# Nanobody substitutions against a DUF7508 domain-containing protein

The target was a DUF7508 domain-containing protein from Bacteria candidate phyla.

Target sequence: MPIEGEWKKLDEQHIRMVPDFPGVYELGDILQEVIYIGKSDRLPQTLMKLLDRDDPCLRNAEFFRYKPVRDVDSEYNALIEEFKSEQGRLPRCNS

Starting nanobody, numbered sequentially along the chain: QVQLVESGGGLVQPGRSLRLSCAASGYISSKSLLAWYRQAPGKQRELVASIFGEDWTYYADSVKGRFTISRDNGKNTVYLQMNSLKPEDTAVYYCNVDPDDYWGQGTQVTVSS

The two are predicted to dock like this:
Amino acid sequence: MPIEGEWKKLDEQHIRMVPDFPGVYELGDILQEVIYIGKSDRLPQTLMKLLDRDDPCLRNAEFFRYKPVRDVDSEYNALIEEFKSEQGRLPRCNS
Amino acid sequence: QVQLVESGGGLVQPGRSLRLSCAASGYISSKSLLAWYRQAPGKQRELVASIFGEDWTYYADSVKGRFTISRDNGKNTVYLQMNSLKPEDTAVYYCNVDPDDYWGQGTQVTVSS
């Protein structure tokens, strides 16, 4: 199942409001197209590190969505396979 | 579209308790993330407690052990039980539903002698 709901701006204010759960997340570019699918044992910590923009591909990320899950690996694999099924490829920043 | 209405705030002495309620005007999925946030004058809004689904809870360190979040799906309501209140808990408390990003108007809690 894709991550549902409104895109949140990828900035410190919105990330600090994310509860400290394990989960999966998607990063979107300025057009809110998914460019990366990720997983985390501690969502706010992982998202905060993305603000450093050390990865050249991920510097185009402007938005995020997330879903708390207990089985991070299973949900991550499901998101990746669903994206591949729909788009015929991985998100451009996952390869 | 869901409207959220917080209630139960007030002026209380330190060490006392309050119970906040957040009533929703529409269906809230059992898979929604429900949360209480608070904002004190001059400060940024901060997360207080969250409940995901039926029983997966998170609490900020500042309230852990004193506050309890819960939900009653039959009443379409989220609660925050606030015990051992401190002056530092003074703030407007907001109810939130994610991922749909619904917010209430807030209820004031003032903890003062």

All structures and binding outcomes here are computed predictions, not measurements.

## S50→Y

In the starting design, the first baseline, the nanobody's S50 in CDR2 lay against the target's P19. With tyrosine there, predicted affinity fell sharply. The variant had no reliable binding pose, suggesting that an aromatic ring needed more room than this spot offered.

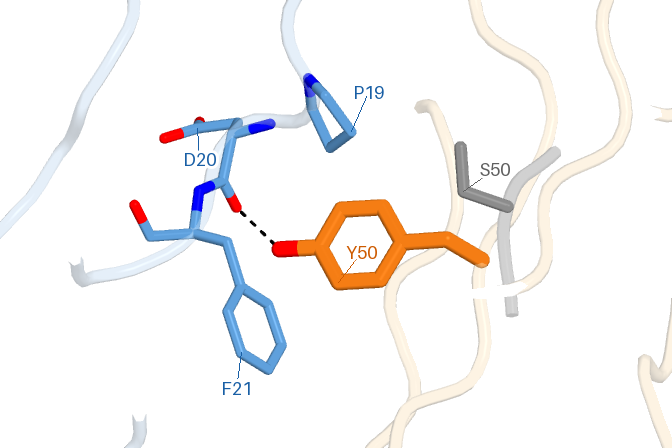
S50→Y beside target P19, D20 and F21, with the old side chain in gray, the new one in orange and target residues in blue. The close-ups each come from a single predicted structure, whose polar contacts are dashed; the description keeps to bonds found in a majority of the models.

## W56→M and D100→Y

W56 in CDR2 spread across target F21, P22, P68, V69 and R70, while D100 in CDR3 only grazed target E6. The variant ranked about level with the baseline and was not kept. M56 still touched the target's F21 and R70, and Y100 merely brushed its E4. Tryptophan's broad coverage therefore seemed dispensable.

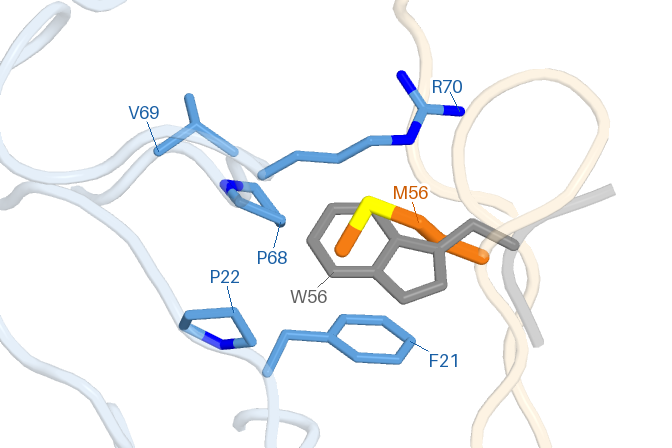
W56→M with target F21, P22, P68, V69 and R70.

## L33→S

L33 in CDR1 rested on target P19, F21 and Y66. Serine was predicted to destabilize the complex severely, and no convincing pose emerged. A small polar side chain probably could not replace leucine's hydrophobic contact with those rings.

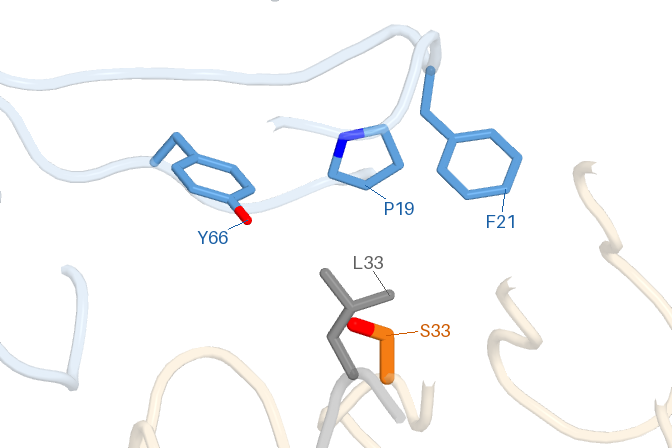
L33→S with target P19, F21 and Y66.

## S50→E and F52→K

These CDR2 substitutions replaced S50, which touched target P19, and F52, which touched target P68. The variant ranked far lower and could not be placed confidently. Both introduced charges beside nonpolar prolines, where shedding water would likely be costly, though either could have been responsible.

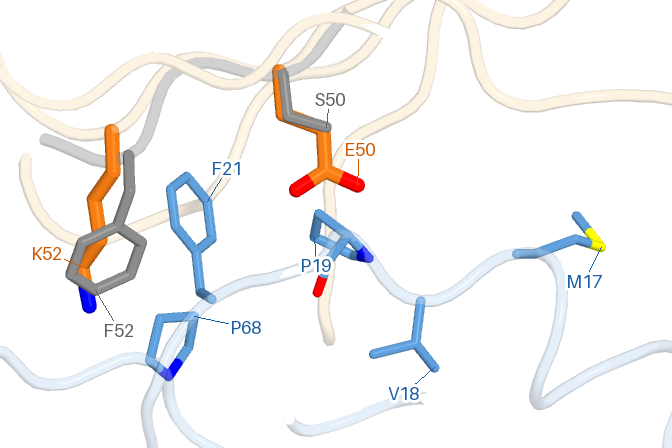
S50→E and F52→K, overlaid on the baseline pose near target P19, F21 and P68.

## S50→Q and D98→N

S50 sat against target P19, and D98 in CDR3 formed a salt bridge with target K8 and a hydrogen bond with target Y66. Predicted affinity fell with the two amides, leaving the pose uncertain. Glutamine may have crowded position 50, or neutral asparagine may have given up a useful attraction to the lysine.

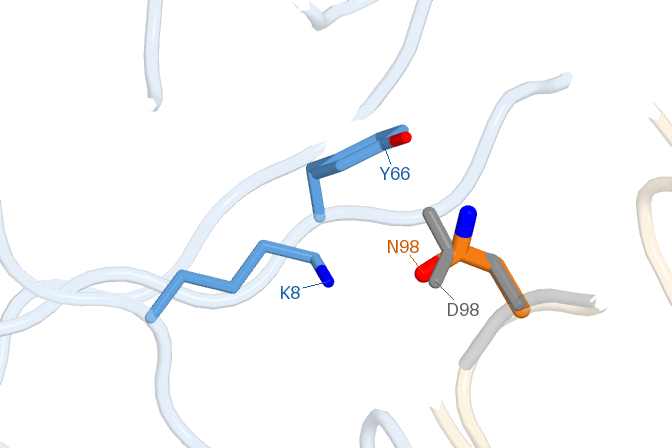
D98→N, overlaid on the baseline pose beside target K8 and Y66.

## F52→L and W56→L

Leucines replaced two CDR2 aromatics: F52, on target P68, and W56, on the patch spanning target F21, P22 and P68 to R70. The ranking was essentially unchanged, so the baseline stayed.

L52 reached target F21, P68 and V69, while L56 kept only F21. Elsewhere, the nanobody's R45, S50 and P99 gained contacts with target M17, F21 and Y66, respectively, but D98 lost its polar interactions and P99 left target E4. These gains and losses may have cancelled.

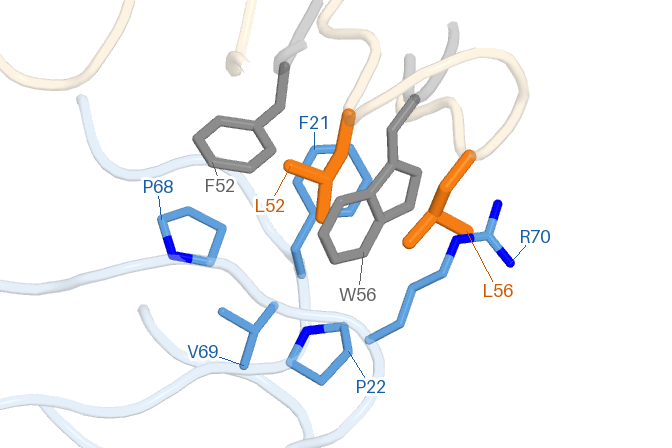
F52→L and W56→L with target F21, P22, P68, V69 and R70.

## L33→K and W56→D

L33 covered target P19, F21 and Y66, and W56 covered the neighboring patch from target F21 to R70. Together, the substitutions were predicted to destabilize the complex greatly, and no dependable pose was found. Aspartate might in principle pair with the target's R70, but putting two charges on a largely nonpolar surface probably cost too much.

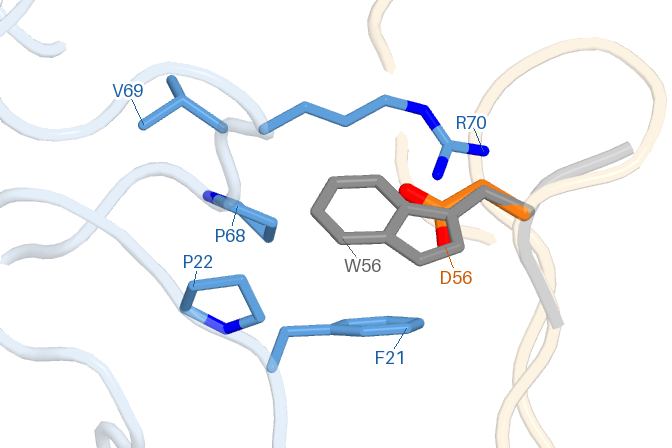
W56→D, overlaid on the baseline pose with target F21, P22, P68, V69 and R70.

## E54→D and P99→G

E54 in CDR2 had no consistent target contact. P99 in CDR3 lay against target E4 and G5, and its backbone hydrogen-bonded to that of target E6. This variant ranked worse and lacked a well-defined pose. Glycine may have loosened a loop that proline held in shape, although an effect of E54→D could not be excluded.

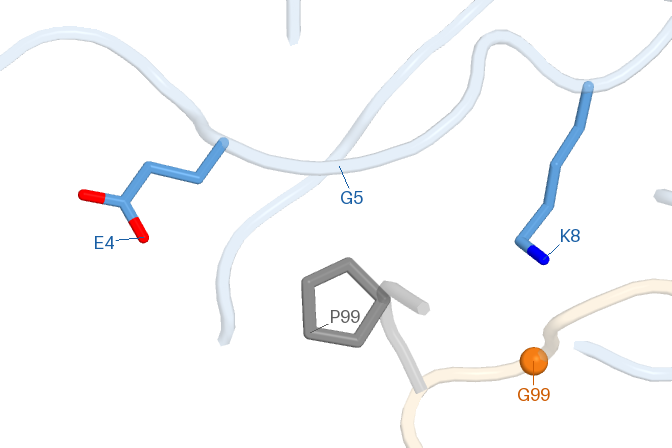
P99→G, overlaid on the baseline pose near target E4, G5 and K8.

## F52→L

This time the nanobody's F52, which rested on target P68, was changed alone. Predicted affinity rose, and the variant became the baseline.

The contacts did not explain the gain: L52 only skimmed target P68, and the nanobody's D98 lost its hydrogen bond to target Y66. Since the earlier double-leucine variant had only broken even, W56→L had apparently offset this benefit.

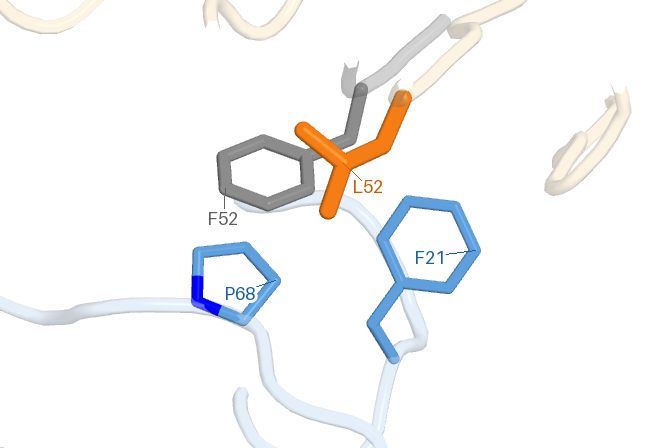
F52→L beside target F21 and P68.

## L33→V and P99→K

In the new baseline, L33 touched target P19 and P99 touched target E4. The variant ranked far worse, with no trustworthy pose. Valine may have been too short to fill leucine's place, and lysine, despite the nearby target glutamate, would have removed proline's constraint on CDR3. Neither effect was isolated.

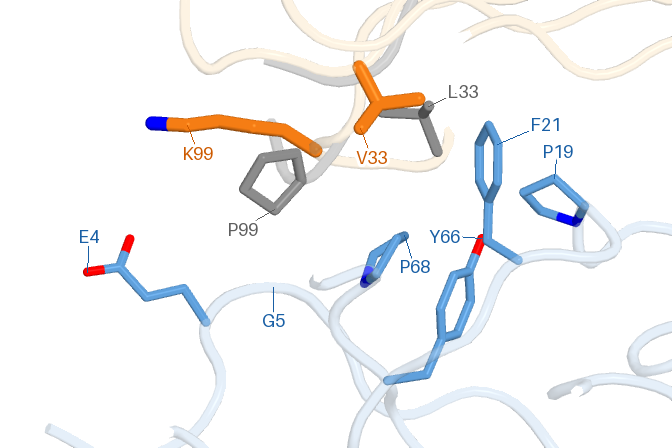
L33→V and P99→K, overlaid on the baseline pose with target E4, G5, P19, F21, Y66 and P68.

## W56→M and D98→Y

W56 still spanned target F21, P22, P68, V69 and R70, but D98 now made only glancing contact with target K8 and Y66. The pair was predicted to stabilize the complex, and both substitutions were carried forward.

Y98 leaned on target Y66 and hydrogen-bonded to its backbone, while M56 touched target F21, P22 and R70. The nanobody's L33 also gained contact with target F21, and S50 with both P19 and F21. Tyrosine plausibly suited this site by combining a packing surface with a hydrogen-bonding group, though the credit belonged to the pair.

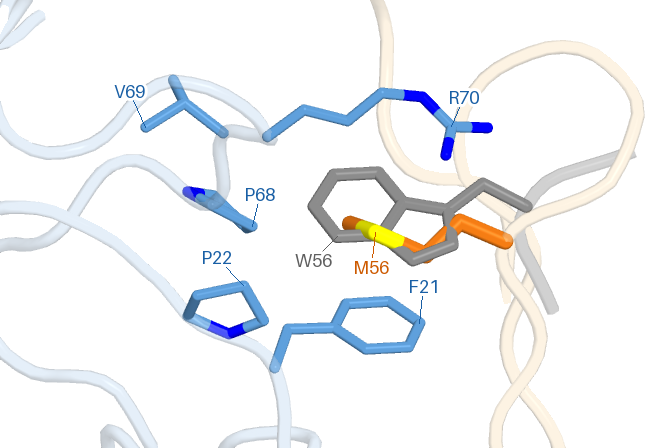
W56→M with target F21, P22, P68, V69 and R70.

## M56→Q and Y98→E

M56 lay on target F21, P22 and R70, and Y98 held target Y66 through packing and a hydrogen bond to its backbone. Predicted affinity fell steeply, and the variant had no settled pose. Glutamine is close to methionine in size but polar, and glutamate lacks a ring, so hydrophobic contact was probably lost at both sites.

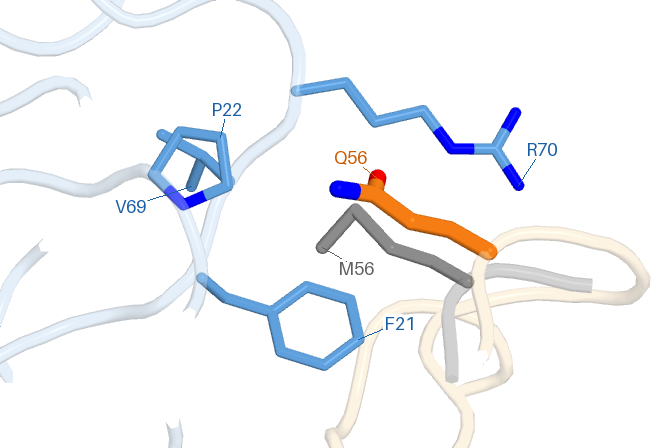
M56→Q with target F21, P22, V69 and R70.

## L52→F and G53→L

In CDR2, L52, which touched target P68, reverted to phenylalanine, and G53, which had no lasting target contact, became leucine. The variant ranked higher and took over as the baseline.

F52 now met target F21, P68 and V69. L53 settled against target R70, which M56 no longer touched. Leucine can pack along the nonpolar stem of an arginine, and it may also have repositioned the loop. Because phenylalanine had earlier ranked below leucine at 52, the preference there seemed to depend on the surrounding residues.

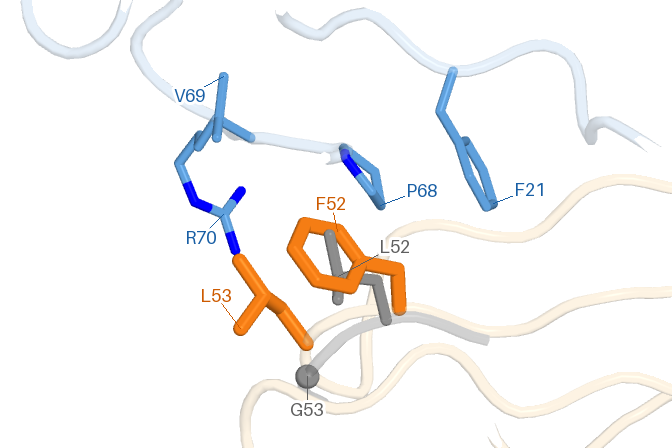
L52→F and G53→L with target F21, P68, V69 and R70.

## L53→A and Y98→F

These substitutions trimmed L53, which lay along target R70, and removed the hydroxyl of Y98, which was hydrogen-bonded to the backbone of target Y66. The variant ranked much lower.

A53 hardly reached target R70. F98 touched target Y66, K67 and P68 but made no hydrogen bond. The nanobody's P99 and D101 picked up target G5 and E6, respectively, while Y58 left target P19. The extra contacts apparently could not make up for the lost packing, the lost hydrogen bond, or both.

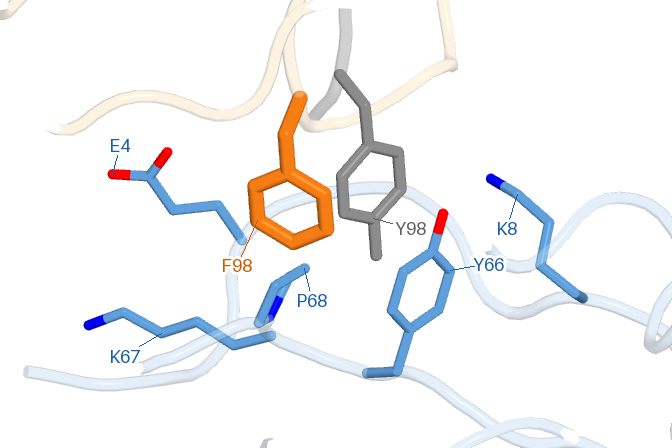
Y98→F with target E4, K8, Y66, K67 and P68.

## S50→Y and Y58→H

S50 was tucked against target P19 and F21, and Y58, also in CDR2, covered target P19, D20 and F21. The result was a large fall in predicted affinity.

Y50 touched target P19 and hydrogen-bonded to the backbone of target M17, while H58 kept only D20 and F21. In the nanobody framework, L47 lost target P19 and W103 lost target M17. The bulky tyrosine may have wedged the surfaces apart, consistent with the other enlargements at 50, though histidine could have contributed.

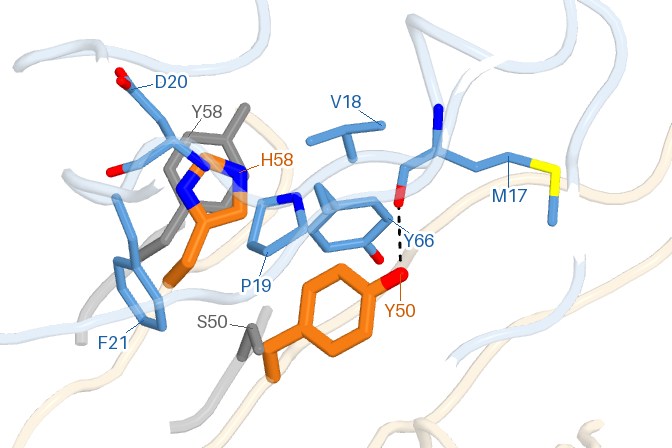
S50→Y and Y58→H with target M17, P19, D20 and F21.

## Y98→G

Glycine removed the whole side chain of Y98, which packed against target Y66 and bonded to its backbone. This was predicted to destabilize the complex.

G98 made no persistent contact. The neighboring P99 left target E4, touched Y66 and formed a backbone hydrogen bond to K8, while the nanobody's Y58 lost target P19. CDR3 seemed to rearrange without recovering what tyrosine had supplied.

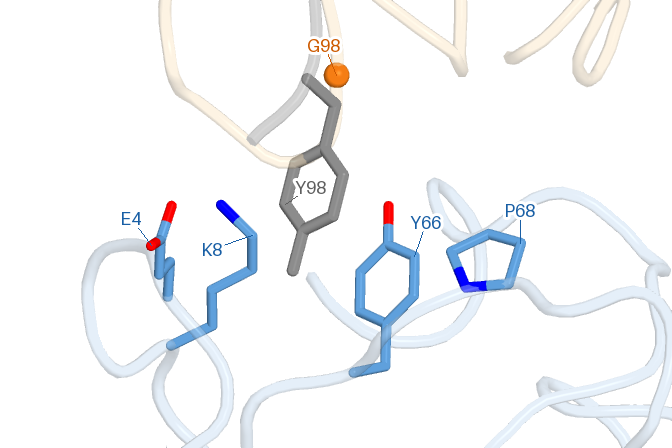
Y98→G with target E4, K8, Y66 and P68.

## F52→N

The nanobody's F52 sat among target F21, P68 and V69. With asparagine, the design ranked far worse and no credible pose was obtained. Both phenylalanine and leucine had been accommodated here, so a small polar amide was probably a poor match for this hydrophobic cluster.

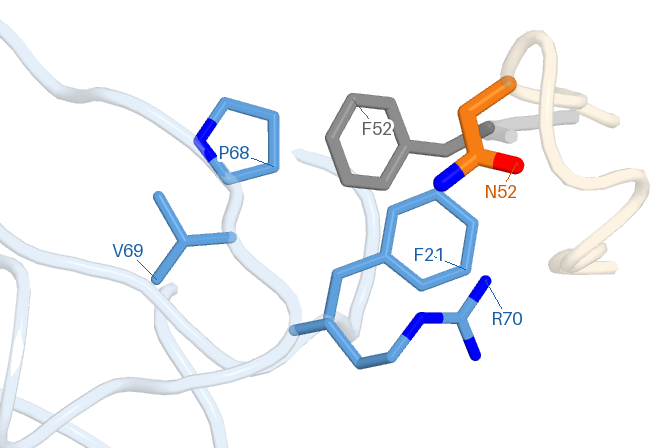
F52→N, overlaid on the baseline pose with target F21, P68, V69 and R70.

## Y58→F

The nanobody's Y58 lay across target P19, D20 and F21. Removing its hydroxyl left predicted affinity about the same, and the baseline was retained. F58 touched the same target residues, suggesting that the ring did the work.

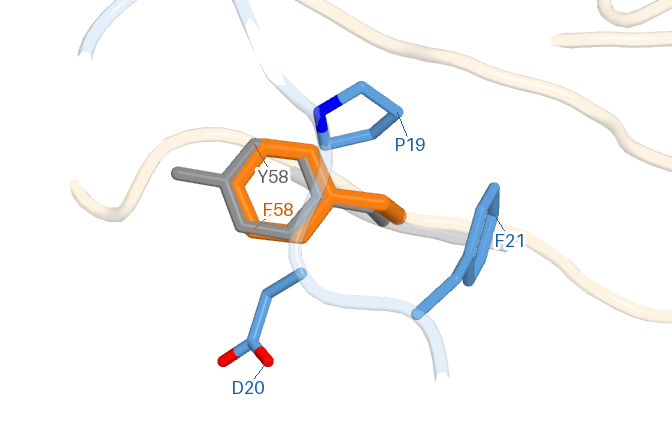
Y58→F with target P19, D20 and F21.

## Y98→K

Lysine replaced Y98, the CDR3 partner of target Y66. Predicted affinity fell heavily, and the pose became unreliable. Besides losing the ring, the variant placed a positive charge near target K8. Repulsion might explain why it fared worse than glycine.

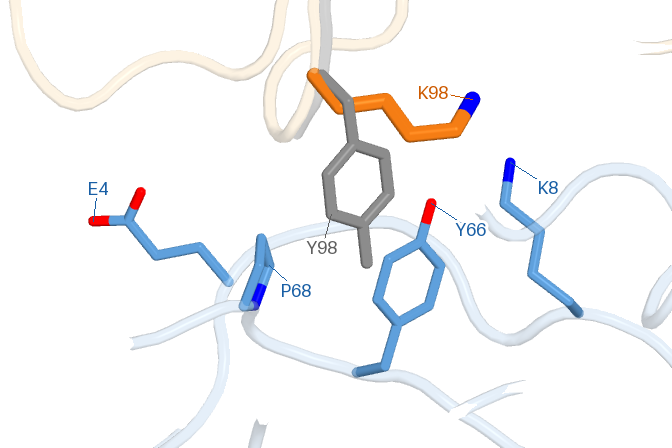
Y98→K, overlaid on the baseline pose with target E4, K8, Y66 and P68.

## The final design

The best design was the baseline established by L52→F and G53→L: QVQLVESGGGLVQPGRSLRLSCAASGYISSKSLLAWYRQAPGKQRELVASIFLEDMTYYADSVKGRFTISRDNGKNTVYLQMNSLKPEDTAVYYCNVYPDDYWGQGTQVTVSS

It differed from the start by G53→L, W56→M and D98→Y, ranked far higher, and had a confidently predicted interface.

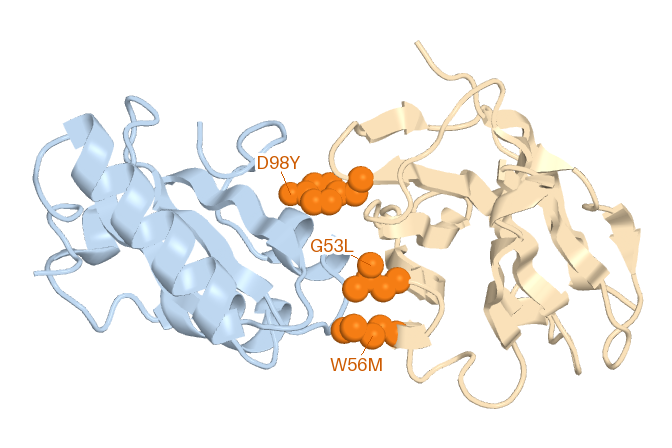
The final complex, with the target in pale blue, the nanobody in pale orange and side chains that differ from the start as orange spheres.

## What this target wants

The predictions favored hydrophobic coverage of the target's P19, F21 and P68. On the nanobody, that meant leucine at 33, phenylalanine or leucine at 52 depending on context, and tyrosine or phenylalanine at 58. Serine was preferred at 50, where every variant with a larger residue ranked lower. Nearby, the best design placed M56 on target F21 and P22, and L53 along target R70, which also formed a salt bridge with the nanobody's D55.

In CDR3, the predictions favored tyrosine at 98, packing on target Y66 and hydrogen-bonding to its backbone. They also supported keeping P99, although it was never changed alone. The salt bridge from D101 to target K8 went untested, as did the framework contacts of Y37 and W103 with target M17, L47 with P19, and Q44 with Q13.

The changes to avoid, by these predictions, were bulk at 50, polar or charged side chains at 33, 52 and 56, and glycine or lysine at 98. The warning at 56 rested only on paired substitutions.